# Varying a minibinder against a TACK group nucleotidyl transferase domain

The starting design was a 78-residue minibinder set against a polymerase nucleotidyl transferase domain-containing protein from the TACK group.

Target sequence: MRDALKQFLNSVRKELGPGTRVYLFGSFARGDWLLDSDLDLIVVSSRFKDMPWHERYPLLRRMISPDIPTDILAYTPEEFEEVRRRSVIIMDAESYWVELTEEALT

Starting design: RIDLRRYRLSPRKIRKLREWAEEQAERGAEMHVYLFPDGDVAVQHISVPPAPVDEGLRSLTLDPAGIRRFRAALAELQ

In silico complex, binder last:
Amino acid sequence: MRDALKQFLNSVRKELGPGTRVYLFGSFARGDWLLDSDLDLIVVSSRFKDMPWHERYPLLRRMISPDIPTDILAYTPEEFEEVRRRSVIIMDAESYWVELTEEALT
Amino acid sequence: RIDLRRYRLSPRKIRKLREWAEEQAERGAEMHVYLFPDGDVAVQHISVPPAPVDEGLRSLTLDPAGIRRFRAALAELQ
Repeated sequence: MRDALKQFLNSVRKELGPGTRVYLFGSFARGDWLLDSDLDLIVVSSRFKDMPWHERYPLLRRMISPDIPTDILAYTPEEFEEVRRRSVIIMDAESYWVELTEEALT
Repeated sequence: RIDLRRYRLSPRKIRKLREWAEEQAERGAEMHVYLFPDGDVAVQHISVPPAPVDEGLRSLTLDPAGIRRFRAALAELQ
């Protein structure tokens, strides 16, 4: 798991720039995962501004092994601020999510 | 009419989708669902333009009635 997240962070920063932010949420961030739990990720990048959502997800999804069940939410910074105010799921996740950085994954 | 049997939906994913649909319905919000040709399913919580029609990709913008049908379709998988 940790190596997959390191590879994902490296790939996403290479593709979308070093300013790209990645958050882990859901059961893996809370520490209550099950055998078949999904990996839940939020990716925030200004590079999504002119990219429709249906293109964002496949771009990111291919950076993680298809054998790892994964859910990815992809936002511009502006969309992320909107969803943080309006989505119960995201507002709840904000209380425990973990920002993935090279330092956090050493 | 939504036939979810052709998509890769684990029991945990189905439970997550039902919970998200219930929350959106309680708030009177829309739910945006993408059904990919490889069987993957993704959800978005913000307003997005409809995806272009292409090979096997479906983009669903679900108002409250659509959310009820989506919840029913998920229930049939259990």

The binder's first helix placed Lys13 and Lys16 against an acidic cluster of target Asp38, Asp40 and Asp71, while its Trp20 and Arg27 rested on target Ile89 and Val88, respectively. Two binder strands and nearby loops covered the target's Trp53, His54, Tyr57, Pro58 and Tyr75.

All structures and outcomes here were computed predictions, not laboratory measurements. Each design was made from, and compared with, the best so far, called the working design.

## H45R

Per the model, binding after H45R moved downward relative to the start. Binder His45 had only grazed target Tyr75, Val83 and Ser87, and the arginine variant could not be placed reliably. A charge may have been unwelcome on this largely nonpolar surface.

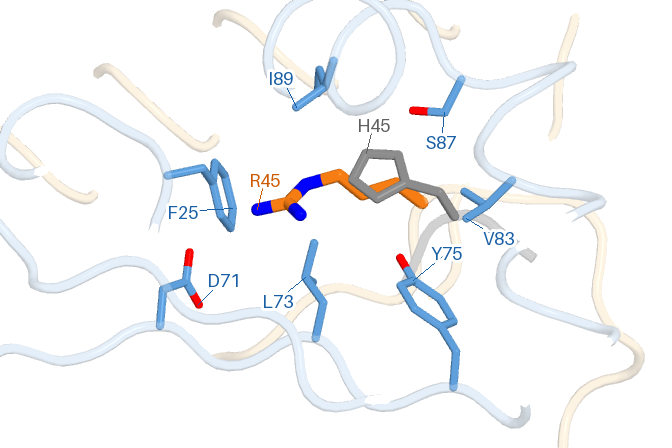
H45R laid onto the earlier pose, with the old side chain gray, the new one orange, and target residues including Tyr75, Val83 and Ser87 blue. Each close-up shows one of several predicted models, with close polar atoms joined by dashes; the description keeps to bonds found in a majority of the models.

## Q44E/P52Y

The predicted affinity of Q44E/P52Y came out behind. Binder Gln44 had touched target Trp53 and hydrogen-bonded to Tyr75, while binder Pro52 lay on target His54. The new pose was uncertain, and neither mutation could be blamed separately.

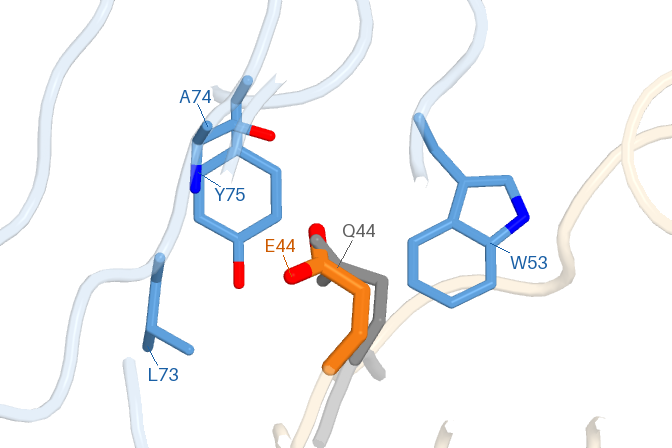
Q44E beside target Trp53 and Tyr75.

## K13R/I46A

K13R/I46A was expected to weaken binding. Binder Lys13 had formed a salt bridge with target Asp71, and binder Ile46 had leaned on target Tyr75, Glu79 and Val83. No dependable pose emerged to show what became of these contacts.

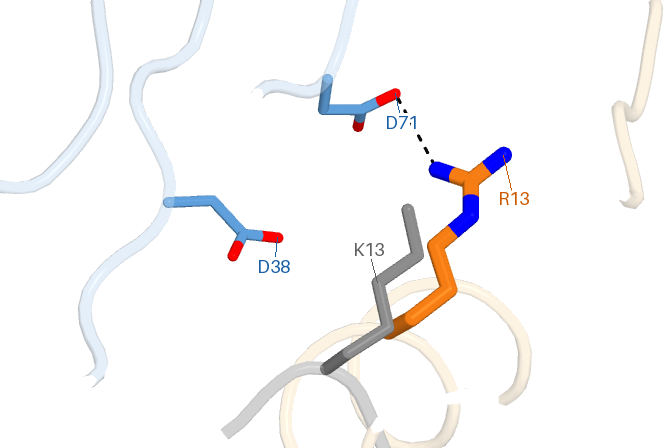
K13R beside target Asp38 and Asp71.

## Y34W

Modelled binding after Y34W moved neither up nor down. On the binder's first strand, tryptophan met target Trp53 and His54 as tyrosine had, and binder His45 picked up target Leu73. The larger ring brought no evident advantage and was not kept.

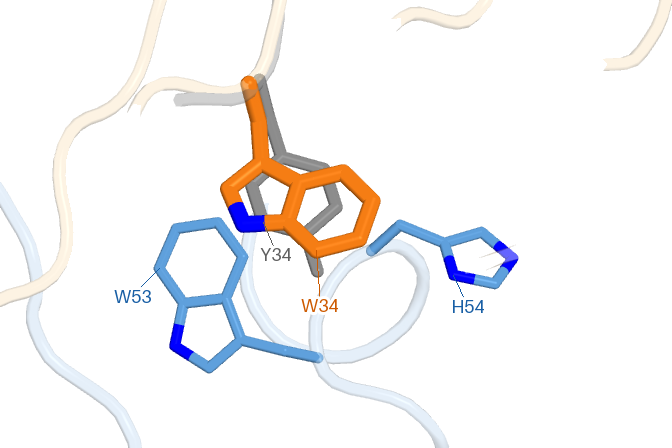
Y34W beside target Trp53 and His54.

## Y34L

The computed affinity of Y34L came out about even. Leucine also reached target Trp53 and His54, suggesting that this position needed a packing surface but not necessarily an aromatic ring.

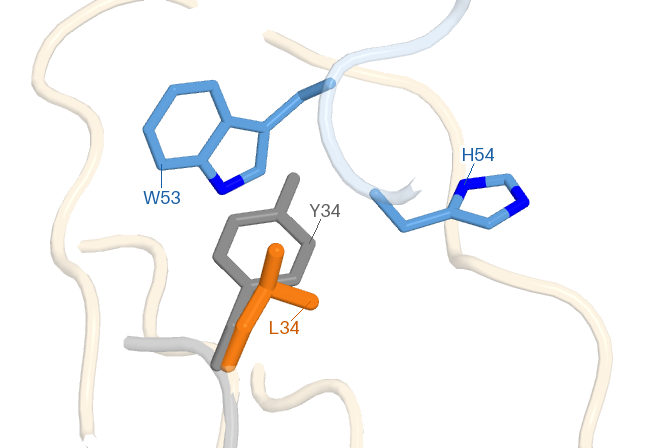
Y34L beside target Trp53 and His54.

## F36M/I46V

F36M/I46V was predicted to leave binding essentially unchanged. Methionine preserved the packing against target Tyr57 and Pro58, while the shorter valine kept target Tyr75 and Glu79 but lost Val83. Gains and losses elsewhere may have cancelled out, and the start remained the working design.

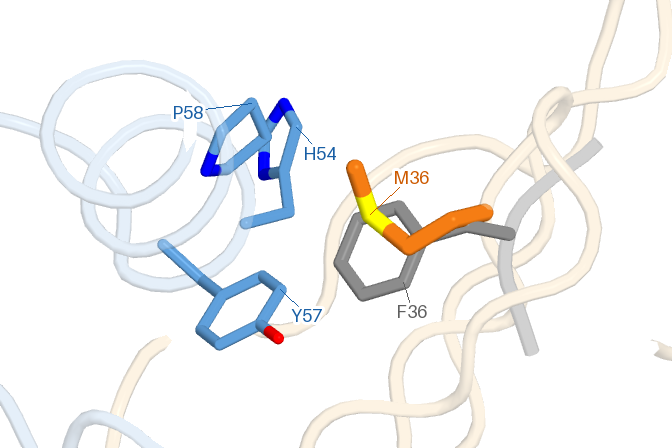
F36M beside target His54, Tyr57 and Pro58.

## F36Y

Per the model, binding after F36Y moved upward, and this became the working design. Tyrosine kept the first strand's packing on target Tyr57 and Pro58, added His54, and hydrogen-bonded to the His54 backbone. Its hydroxyl, which phenylalanine and methionine lack, plausibly explained the gain. Elsewhere, binder Arg12 gained a salt bridge with target Asp36, and binder Trp20 reached target Phe25.

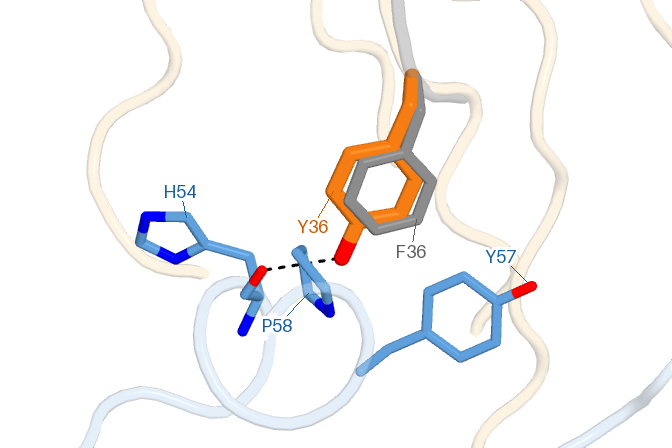
F36Y beside target His54, Tyr57 and Pro58.

## H45F

The predicted affinity of H45F came out far ahead, and the mutation was carried forward. In the loop after the binder's second strand, histidine had by now touched target Leu73 and Ile89. Phenylalanine held both and added target Ser87 and Ile90. A wholly nonpolar ring probably suited this greasy patch better than polar histidine or charged arginine. Binder Gln24 also gained a hydrogen bond to the backbone of target Ile89.

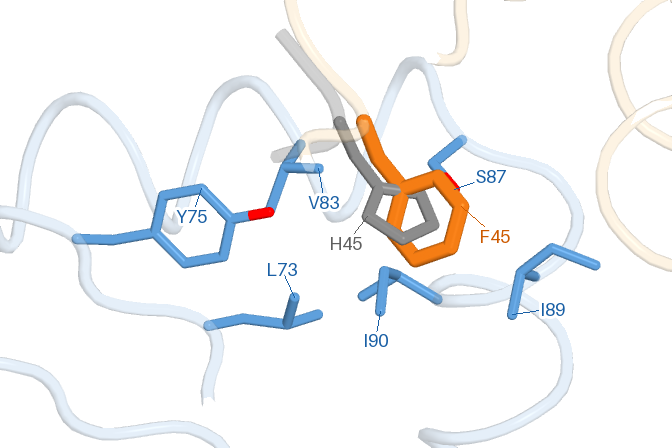
H45F among target Leu73, Ser87, Ile89 and Ile90.

## E23R

E23R was expected to leave binding about the same, and it was not retained. This helix position stayed against target Ile89 and gained a salt bridge with target Asp92. Surface charge pairs often add little because water competes for both partners, which may have applied here.

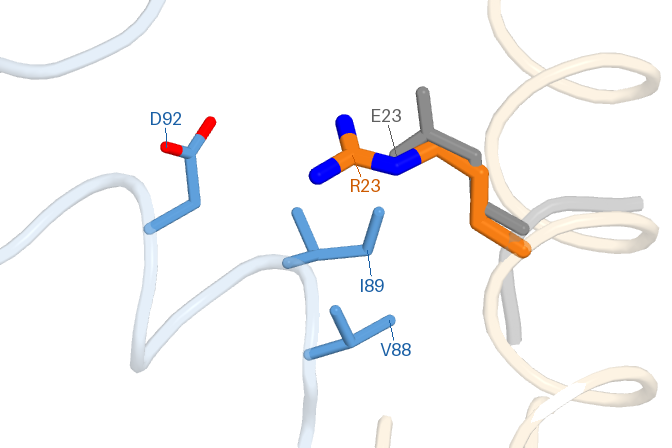
E23R beside target Val88, Ile89 and Asp92.

## D40L

Modelled binding after D40L moved downward. On the second strand, binder Asp40 had both packed against and hydrogen-bonded to target Tyr57, whereas leucine could only pack. Binder Arg12 and Lys13 also lost salt bridges to target Asp36 and Asp38, so the cost may have extended beyond one bond.

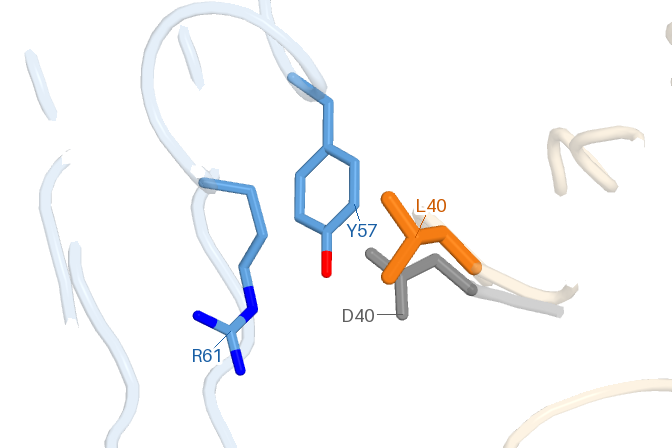
D40L beside target Tyr57 and Arg61.

## D40V/V41S

The computed affinity of D40V/V41S came out far behind. Valine likewise gave up the hydrogen bond to target Tyr57, while binder position 41 made only marginal contact before and after. Serine favors strands less than valine and may have loosened the binder's sheet, but its effect was not isolated.

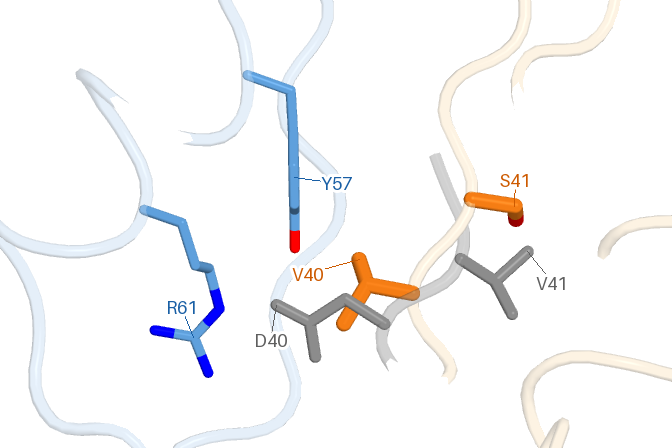
D40V/V41S with target Tyr57 and Arg61.

## Q24N

Q24N was predicted to weaken binding. From the helix, binder Gln24 had hydrogen-bonded to target Ser87 and the backbone of Val88 and Ile89. Asparagine kept only the Ser87 bond, apparently because the same amide on a shorter side chain could not reach as far.

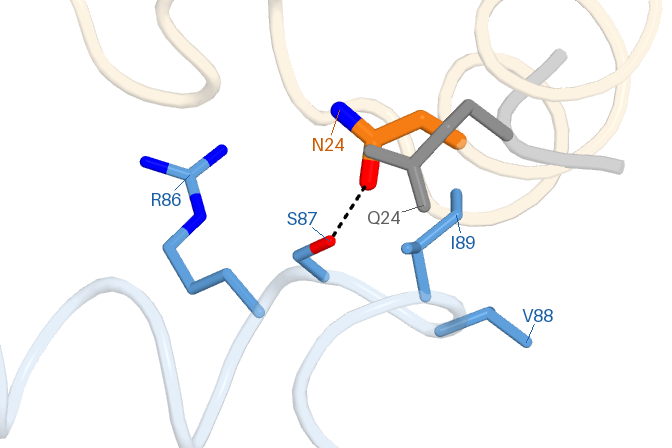
Q24N beside target Ser87, Val88 and Ile89.

## Q44F/I46A

Per the model, binding after Q44F/I46A moved upward, and both mutations entered the working design. Phenylalanine kept target Trp53 but left Tyr75, and alanine traded target Tyr75, Glu79, Glu82 and Val83 for Trp53. Binder Pro49 also settled on that tryptophan, and the backbone of binder Phe45 hydrogen-bonded to target Tyr75. The loop seemed to have regrouped around the target's indole ring, though neither mutation could take sole credit.

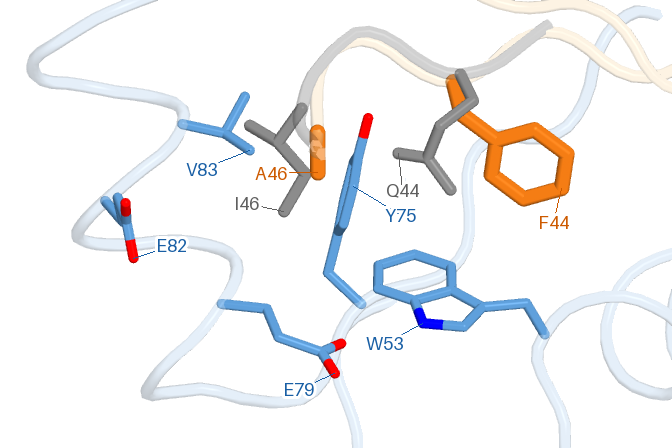
Q44F/I46A with target Trp53, Tyr75, Glu79, Glu82 and Val83.

## S47N

The predicted affinity of S47N came out far behind. In the binder's loop, serine had merely brushed target Trp53, and asparagine was just as loosely in touch with target Arg86. These contacts did not explain the drop.

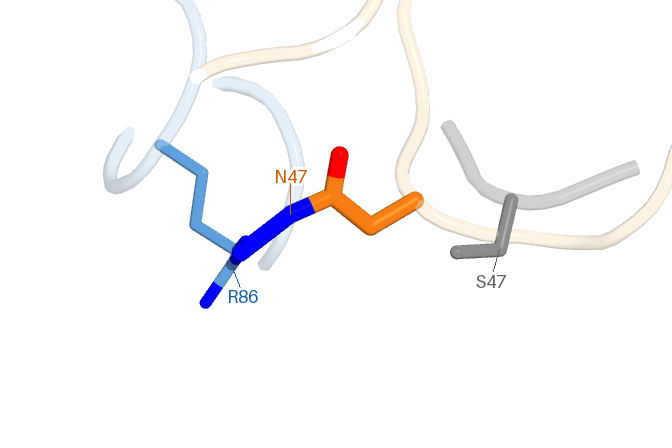
S47N near target Arg86.

## A42R

A42R was expected to weaken binding greatly. Binder Ala42, on the second strand, had sat against target Tyr57, and the variant found no trustworthy placement. A long, charged side chain probably could not fit where a methyl group had.

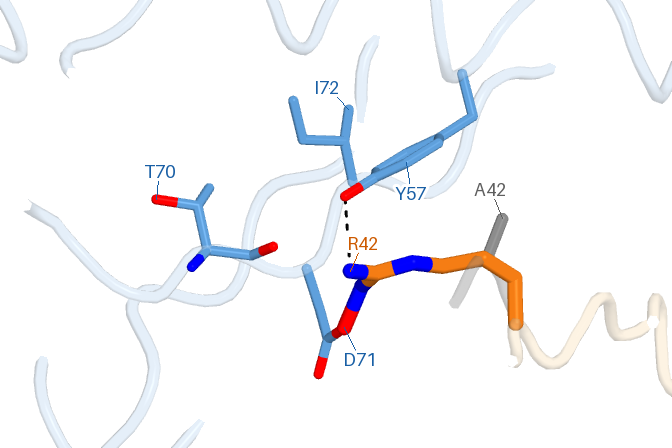
A42R with target Tyr57, Thr70, Asp71 and Ile72.

## A46Y/S47L

Modelled binding after A46Y/S47L moved sharply downward. Tyrosine kept target Trp53 and added Glu79, Glu82 and Val83, while leucine found no lasting partner. More contacts thus did not mean a better design. Given S47N, losing the binder's serine was a plausible cause, though an unproven one.

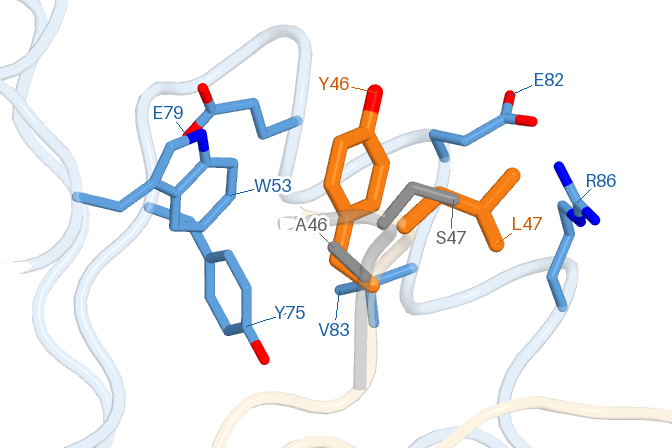
A46Y/S47L with target Trp53, Glu79, Glu82 and Val83.

## W20E

The computed affinity of W20E came out far behind. Binder Trp20 had spanned target Phe25, Asp40 and Ile89. Glutamate kept only Ile89 and brought a negative charge near target Asp71, probably adding repulsion to the lost packing.

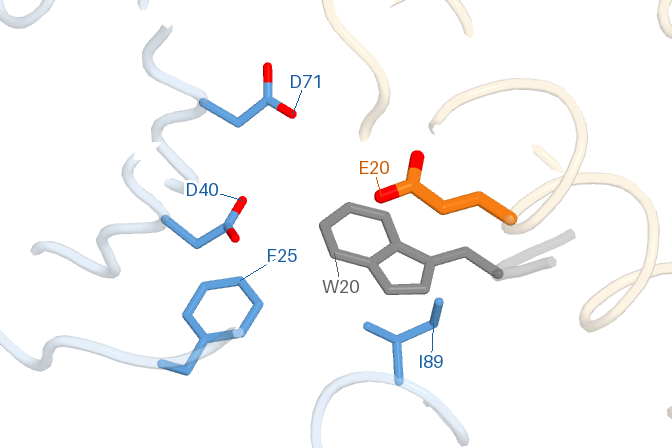
W20E among target Phe25, Asp40, Asp71 and Ile89.

## E30K

E30K was predicted to weaken binding. Neither side chain at this loop position touched the target consistently, so direct contacts offered no explanation. Binder Pro49 and Pro52 slipped off target Trp53 and His54, hinting at an indirect effect.

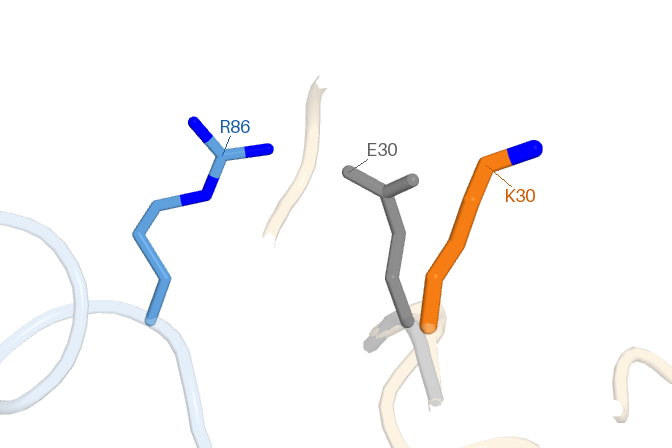
E30K with target Arg86.

## W20M

Per the model, binding after W20M moved steeply downward. Methionine retained target Ile89 but lost target Phe25 and Asp40. Since an uncharged replacement also fared badly, the breadth of tryptophan's ring appeared to matter in itself.

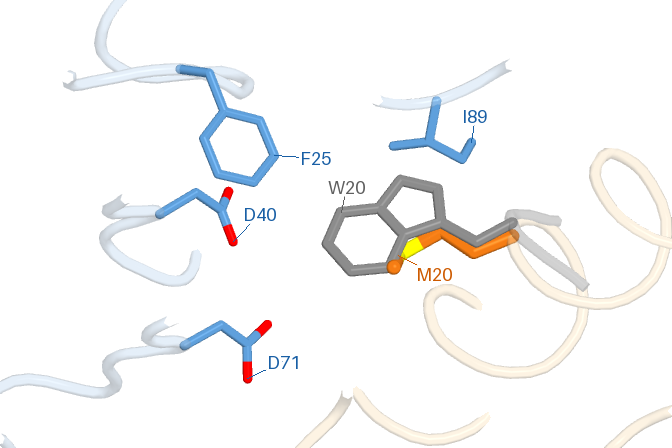
W20M among target Phe25, Asp40, Asp71 and Ile89.

## F36Y/Q44F/H45F/I46A

The best design overall combined F36Y/Q44F/H45F/I46A. Its predicted binding was far ahead of the start's, and its interface was modelled with confidence.

Final design: RIDLRRYRLSPRKIRKLREWAEEQAERGAEMHVYLYPDGDVAVFFASVPPAPVDEGLRSLTLDPAGIRRFRAALAELQ

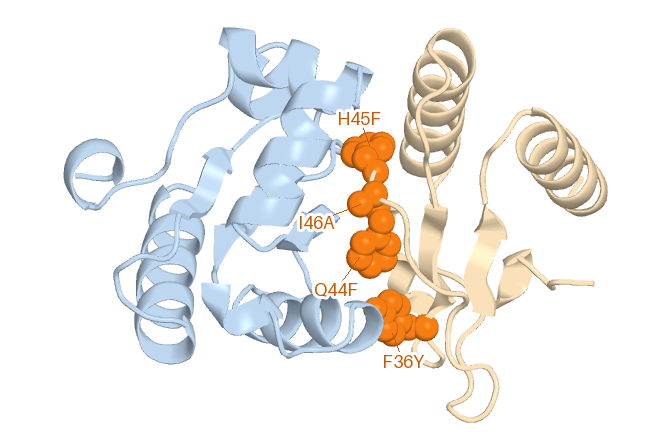
The final complex, with the target pale blue, the binder pale orange, and side chains differing from the start as orange spheres.

## What this target wanted

The predictions favored aromatic side chains on the target's nonpolar patches: binder Trp20 across target Phe25 and Ile89, and binder Phe45 against target Leu73, Ile89 and Ile90. They also favored binder Phe44 together with a small Ala46 at target Trp53.

Polar groups were favored where they reached a specific partner, with binder Tyr36 bonding to the target's His54 backbone, binder Gln24 to target residues 87 to 89, and binder Asp40 to target Tyr57. The binder's Arg12, Lys13 and Lys16 complemented the target's aspartates, although none was varied alone. Binder positions 23 and 34 tolerated the replacements tried.

On the binder, the predictions disfavored arginine at 42 or 45, a smaller residue at 20, a shorter amide at 24, and a nonpolar residue at 40. They also favored keeping its Ser47 and Glu30, even though neither made a firm contact with the target.